# Mutations in a nanobody designed against a DUF2203 family protein

The target is a DUF2203 family protein from Nitrospirales, possibly a single domain of it.

Target sequence: MSDSGFPFSSERIFTLSEANALVPELEQHWTSIKQGRQILIDTRDEVKKASEKASVGGGTVVGVQYIKGLQDINGSLHAIQEMGVVIKDVEIGLCDFPFMYNDKLVFLCWKSGEDTVRWWHDIDSGYSNRQPIDQPEH

Starting nanobody, numbered sequentially along the chain: QVQLAESGGGLVQPGGSLRLSCSASGGSGVIEEMGWYRQAPGKQRELVASIFVIDSRDTNYADSVKGRFTISRDNVEKRVYLEMNNLKPEDTAVYYCNAKQLSADYWGQGTQVTVSS

Structure prediction before any mutation:
Amino acid sequence: MSDSGFPFSSERIFTLSEANALVPELEQHWTSIKQGRQILIDTRDEVKKASEKASVGGGTVVGVQYIKGLQDINGSLHAIQEMGVVIKDVEIGLCDFPFMYNDKLVFLCWKSGEDTVRWWHDIDSGYSNRQPIDQPEH
Amino acid sequence: QVQLAESGGGLVQPGGSLRLSCSASGGSGVIEEMGWYRQAPGKQRELVASIFVIDSRDTNYADSVKGRFTISRDNVEKRVYLEMNNLKPEDTAVYYCNAKQLSADYWGQGTQVTVSS
């Protein structure tokens, strides 16, 4: 049983440099997730029809493609989570990194497509309230 | 494998509102679709609303609830909500959360919604 009352107990705390170092690998995973999502979208109706009328299972090319899409998404989500990164939105590729700022725990915020980690927000807020990372004096 | 937990049912007056929540746990892999079904005494279980979890634009509603009920998911894919507004006595039923994974169906234990004056 988890004894965590904290959103990040047993989770990694990042520096800005550590978070930025992960961006290229995160982008590879989000590319795989986007491709897998598109496969699911493109094949879903045909797979549903097949399951309603005939034996369900991987006897068709469309069913194999669908299962590969699911496996690609699952593999990449798992890999991102293993990095200690907090996934906030799968559709837009939104990730948060636990980060200590002025002795307060906050989230560094990154979205797929951004070349570096440049934003942060409070734990109880999100993407729309994110603020630029300032130099330590401010 | 996939285990579903519903909450938010209860007794409400006609015209009132309730919000059902369902969380999925256990099992590995992506849940493709989640939704809500309901069953009134002596009737068959019927679809209320569903959402394709990977593409939130793909929703489906029973005609009897369109405009009154809204299905949504949180930003992480394993929780869905059913916001029920302008409730009517005919909405009285046990509401079941459903999840589809690799074409298999998983069901929650159900939560009672009763609309009574």

Every structure and every effect on binding described here is computed rather than measured.

## Mutant 1: arginine in place of Ile54

Ile54, in the binder's CDR2, lies against Arg37 and Leu40 of a target helix, and its backbone hydrogen-bonds to Arg37. The prediction for arginine in its place reads: probably a worse binder. The mutant adopts no reliable pose. A long, positive side chain is likely a poor match for a site formed by a leucine and another arginine. The starting design remains the incumbent.

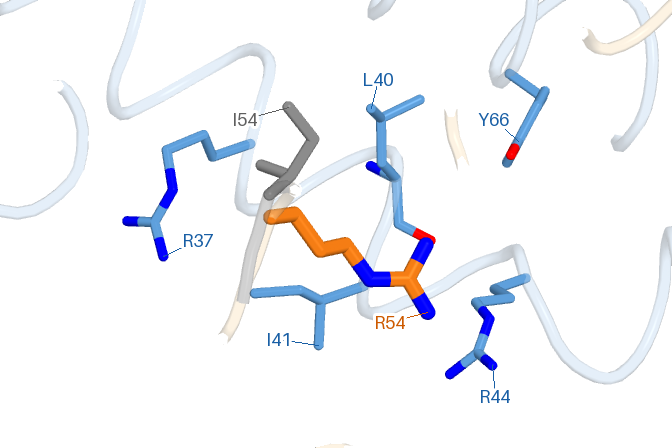
Arginine in place of Ile54, overlaid on the earlier design's pose near target Arg37 and Leu40, with the old side chain gray, the new one orange and target residues blue. Each close-up shows one of several predicted models, with close polar atoms joined by dashes; the discussion ignores those that don't recur across predictions.

## Mutant 2: phenylalanine in place of Leu102

Leu102, in CDR3, makes nonpolar contact with target Ile67 and Leu70. Predicted binding with phenylalanine here resembles that of the incumbent. The ring keeps both contacts and reaches target Gln71, while binder Glu33 loses its salt bridge to target Lys48. This patch apparently accepts either hydrophobic residue, and leucine stays.

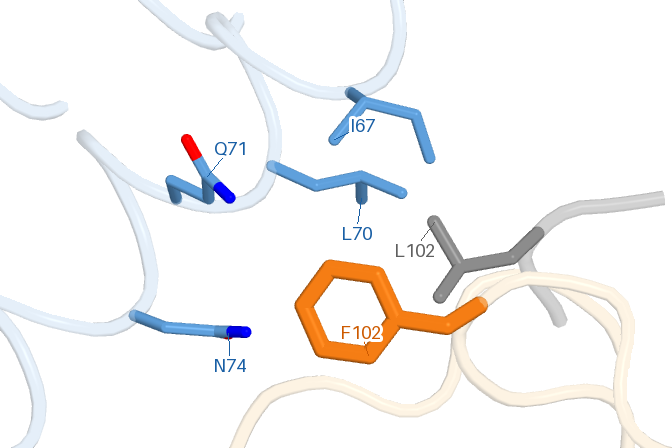
Phenylalanine in place of Leu102, with target Ile67, Leu70 and Gln71.

## Mutant 3: threonine in place of Ile54

With threonine in place of Ile54, the binder residue resting on target Arg37 and Leu40, the modeled association seems to deteriorate. No dependable arrangement of the complex emerges. Threonine is branched like isoleucine, but its hydroxyl may be costly to bury against Leu40. Isoleucine is retained.

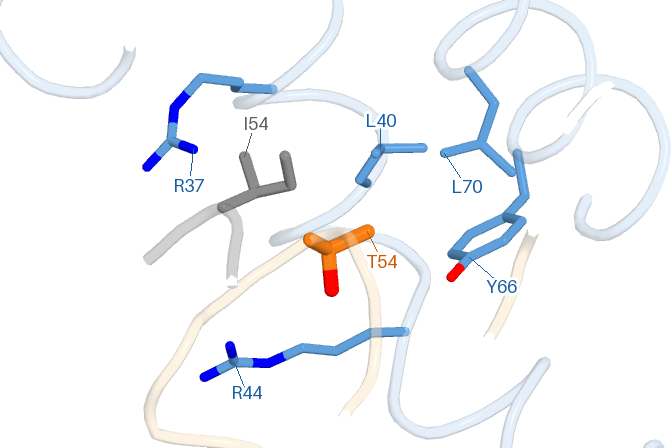
Threonine in place of Ile54, with target Arg37, Leu40 and Arg44.

## Mutant 4: aspartate in place of Val30

Val30, in CDR1, sits against Leu70, Ile73 and Asn74 on a target helix. If the binder takes aspartate here, its complex is expected to form less readily. The mutant cannot be placed on the target with confidence. A carboxylate on this largely nonpolar surface would probably shed water without finding a positive partner, and the mutation is dropped.

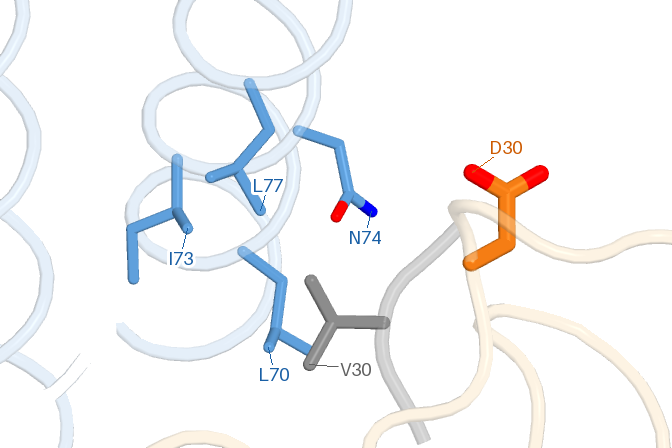
Aspartate in place of Val30, with target Leu70, Ile73, Asn74 and Leu77.

## Mutant 5: phenylalanine in place of Ser56

Ser56, in CDR2, hydrogen-bonds to Glu91 in a target loop through both side-chain and backbone interactions. What is modeled is phenylalanine in its place, and it appears to impair binding. The position of the binder becomes uncertain. The likely cause is loss of the hydroxyl that pairs with Glu91, perhaps compounded by the bulk of the ring. Serine stays.

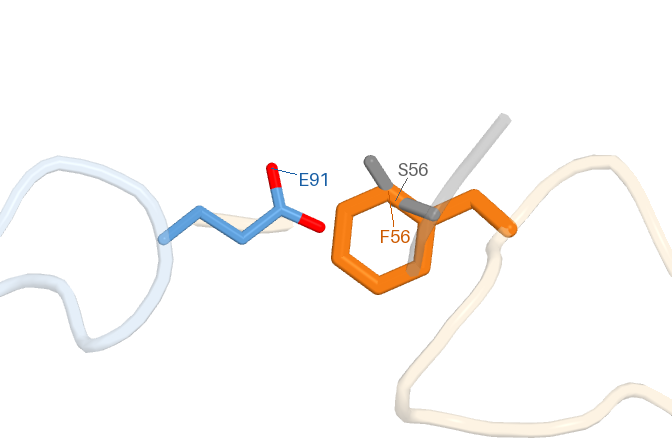
Phenylalanine in place of Ser56, with target Glu91.

## Mutant 6: tryptophan in place of Glu33 and arginine in place of Ile54

Glu33, in CDR1, forms salt bridges with target Arg44 and Lys48, while Ile54 contacts target Arg37 and Leu40. Once tryptophan and arginine replace them, respectively, the nanobody becomes a weaker binder in the prediction. It has no well-defined pose. Tryptophan cannot form the salt bridges, but Arg54 alone already unsettles the complex, so the effect of Trp33 cannot be separated. Neither mutation is kept.

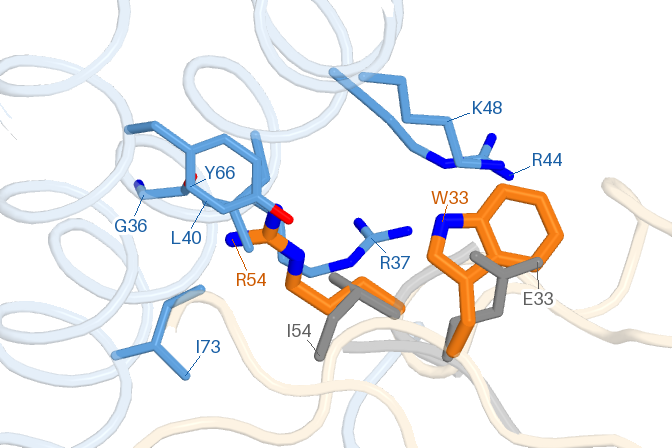
Trp33 and Arg54 overlaid on the earlier design's pose, with target Arg37, Leu40, Arg44 and Lys48.

## Mutant 7: glutamate in place of Ser28 and aspartate in place of Glu33

Both positions are in CDR1, where Ser28 has no persistent target contact and Glu33 pairs with target Arg44 and Lys48. The computed verdict on glutamate at 28 with aspartate at 33: probably a better binder.

Glu28 also lacks a persistent contact, and the shorter Asp33 pairs with Arg44 alone. Elsewhere, binder Asp58 gains packing against Arg44, framework Arg73 gains a salt bridge to target Asp89, and Val30 loses touch with target Asn74. The benefit may come from a subtle reseating of the interface, but neither mutation can be credited individually. This mutant becomes the incumbent.

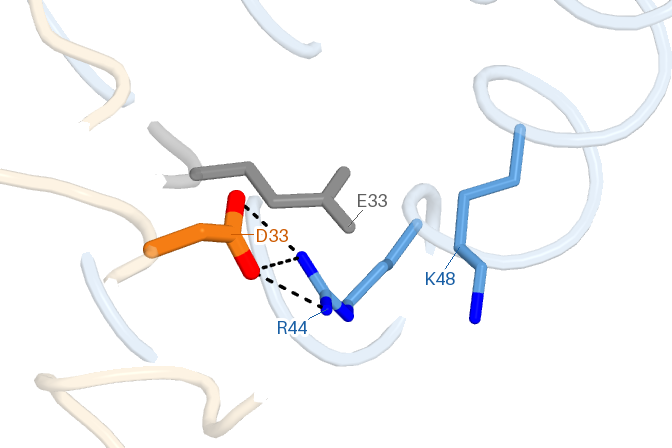
Aspartate in place of Glu33, with target Arg44 and Lys48.

## Mutant 8: threonine in place of Asp58

Asp58, in CDR2, lies against target Arg44 and forms a salt bridge with it. Computed binding by the threonine variant trails that of the incumbent. Thr58 only grazes Arg44, and the binder shifts, although Val30 regains contact with target Asn74. The ion pair probably helps fix the binder's orientation in a way that a neutral hydroxyl cannot. Aspartate is retained.

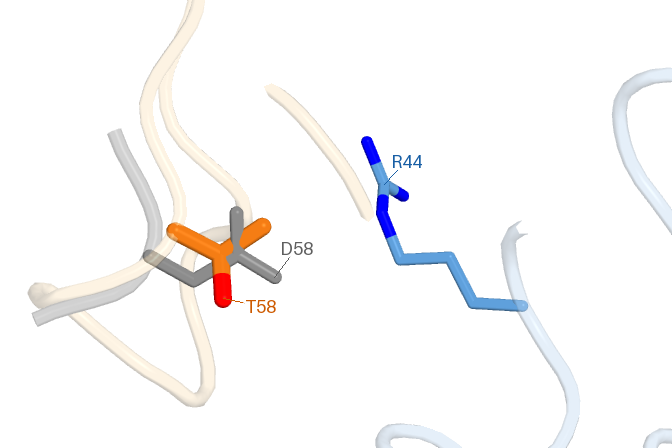
Threonine in place of Asp58, with target Arg44.

## Mutant 9: tryptophan in place of Phe52

In the incumbent, Phe52 of CDR2 rests on target Leu40 and Arg44. With tryptophan in its place, the predicted association seems to weaken. The indole keeps both contacts and adds target Ile41, and Val30 touches target Asn74 again. However, binder Asp55 loses its packing against Ile41, and Asp58 its packing against Arg44. The larger ring may gain surface at its neighbors' expense. Phenylalanine stays.

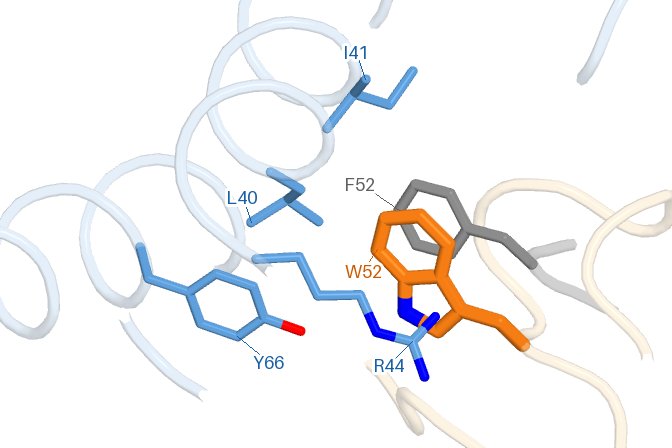
Tryptophan in place of Phe52, with target Leu40, Ile41 and Arg44.

## Mutant 10: threonine in place of Glu28 and glutamate in place of Ser56

Glu28 has no lasting contact with the target, whereas Ser56 hydrogen-bonds to target Glu91. If the binder takes threonine at 28 and glutamate at 56, the complex is predicted to form less readily.

Thr28 merely brushes target Asn74, Glu56 holds no stable contact, and the pose changes. Binder Asp58 gains a salt bridge to target Lys48, but binder Arg73 loses target Asp89 and approaches the like-charged Arg37. Repulsion between Glu56 and Glu91 is a plausible cause, although the two mutations are not separated. Both are discarded.

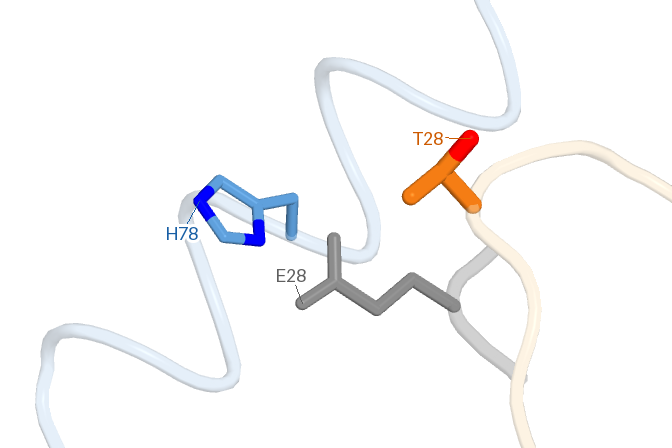
Threonine in place of Glu28, with target His78.

## Mutant 11: asparagine in place of Gly29

Gly29, in CDR1, makes only marginal contact with target Asn74. Asparagine is modeled in its place, and it appears to enhance binding. Asn29 lies against Asn74 and hydrogen-bonds to it. Binder Ile54 also reaches target Ile41, and Asp58 trades its packing against target Arg44 for an added salt bridge to Lys48. The amide probably helps by offering a polar part of the helix a partner where glycine has no side chain. This mutant is the new incumbent.

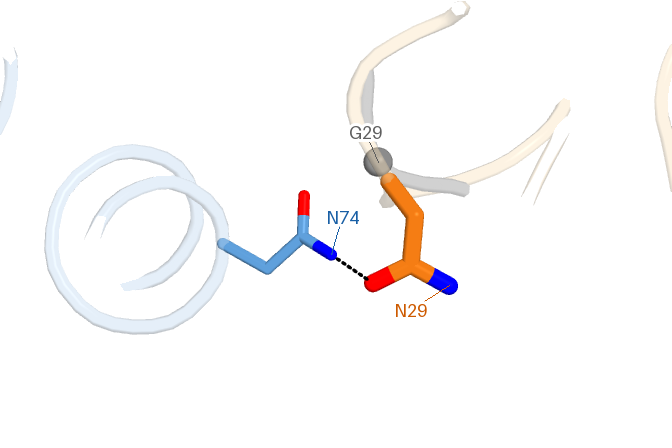
Asparagine in place of Gly29, with target Asn74.

## Mutant 12: isoleucine in place of Ser56

Ser56 still supplies the hydrogen bonds to target Glu91. Once isoleucine is introduced here, the nanobody is predicted to become a much weaker binder. Ile56 makes no sustained contact, and packing is lost between binder Val30 and target Val90 and between binder Phe52 and target Ile41. Together with the phenylalanine and glutamate variants, this suggests that the site needs a small hydrogen-bond donor. Serine is retained.

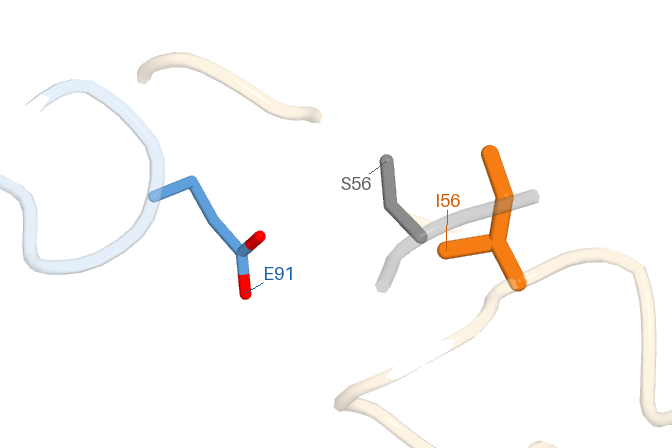
Isoleucine in place of Ser56, with target Glu91.

## Mutant 13: phenylalanine in place of Ser103

Ser103, in CDR3, does not consistently touch the target. The prediction for phenylalanine in its place reads: probably a neutral change. The ring meets target Ile67, and framework Asn75 gains contact with target Asp89. Meanwhile, Phe52 loses target Leu40 and Asp58 loses its salt bridge to Lys48. The gains and losses may simply cancel, and the incumbent is unchanged.

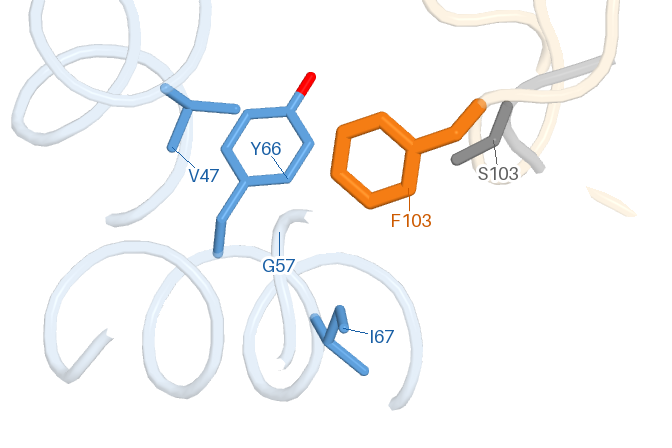
Phenylalanine in place of Ser103, with target Tyr66 and Ile67.

## Mutant 14: valine in place of Ile54

Ile54 now contacts target Arg37, Leu40 and Ile41, with its backbone hydrogen-bonded to Arg37. Predicted binding by the valine variant surpasses that of the incumbent.

Val54 gives up Ile41 but keeps the other interactions. In the framework, Asn75 settles against Asp89 and Leu94 on the target's strands, while Val76 loses target Gly126. A slightly smaller side chain may let the binder seat more comfortably. Valine and threonine have nearly the same shape, so their opposite outcomes suggest that nonpolar character matters, although they are tested in different backgrounds. This mutant becomes the incumbent.

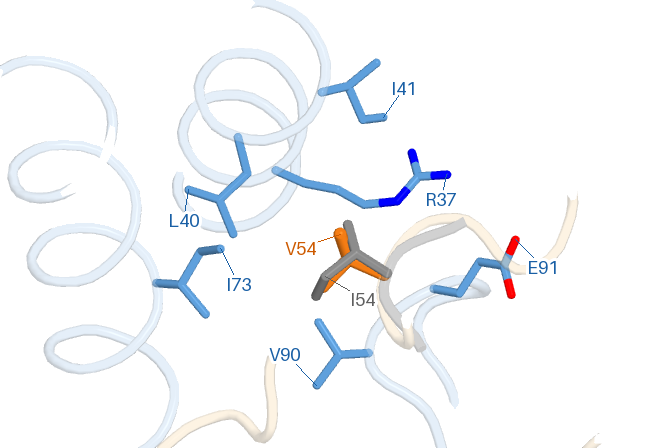
Valine in place of Ile54, with target Arg37, Leu40 and Ile41.

## Mutant 15: threonine in place of Asp58

In this background, Asp58 forms salt bridges with both Arg44 and Lys48 of the target. With threonine in its place, the computed association seems to deteriorate sharply. Thr58 scarcely reaches Arg44, and the binder moves. Val30 loses target Val90, and Asn75 loses target Asp89 and Leu94. The penalty is larger than in mutant 8, possibly because the aspartate now also engages Lys48. Aspartate stays.

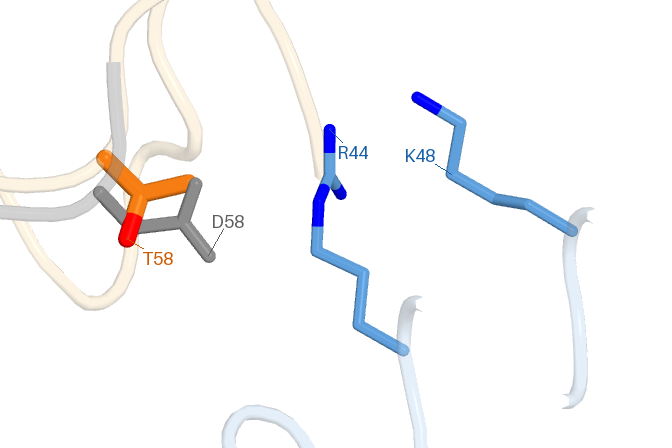
Threonine in place of Asp58, with target Arg44 and Lys48.

## The resulting design

The best design overall is mutant 14, which differs from the start by Glu28, Asn29, Asp33 and Val54.

Final sequence: QVQLAESGGGLVQPGGSLRLSCSASGGENVIEDMGWYRQAPGKQRELVASIFVVDSRDTNYADSVKGRFTISRDNVEKRVYLEMNNLKPEDTAVYYCNAKQLSADYWGQGTQVTVSS

It is predicted to bind far better than the starting nanobody, although confidence in the modeled interface is only moderate. In this complex, target His78 hydrogen-bonds with binder Asn29 and through a backbone interaction with Glu28, while Asn29 continues to lie against target Asn74.

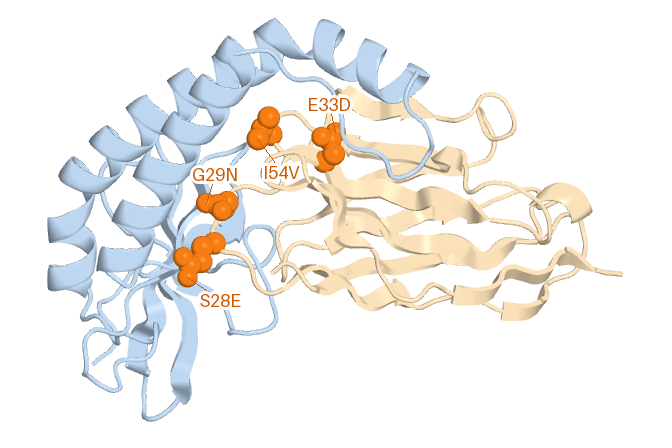
The whole final complex, with the target pale blue, the binder pale orange and the side chains that differ from the start as orange spheres.

## What the predictions favor for this target

CDR1 and CDR2 carry most of the interface. The predictions favor acidic residues at binder positions 33 and 58, facing the basic patch of target Arg44 and Lys48, and a small hydrogen-bond donor, serine, at 56 beside target Glu91. They favor moderately sized nonpolar side chains on the helices: valine at 54 against Arg37 and Leu40, phenylalanine at 52 against Leu40, Ile41 and Arg44, and valine at 30 against Ile73 and Val90. An amide at 29 suits target Asn74 and His78.

Binder Glu32 hydrogen-bonds to target Tyr66, and framework Arg73 pairs with target Asp89 and Glu91, but neither position is tested by mutation. Phenylalanine at 102 or 103 in CDR3 brings no predicted advantage.

The predictions argue against a negative charge at 30, a polar or positive side chain at 54, a larger ring at 52, bulky or acidic replacements for Ser56, and loss of the carboxylate at 58.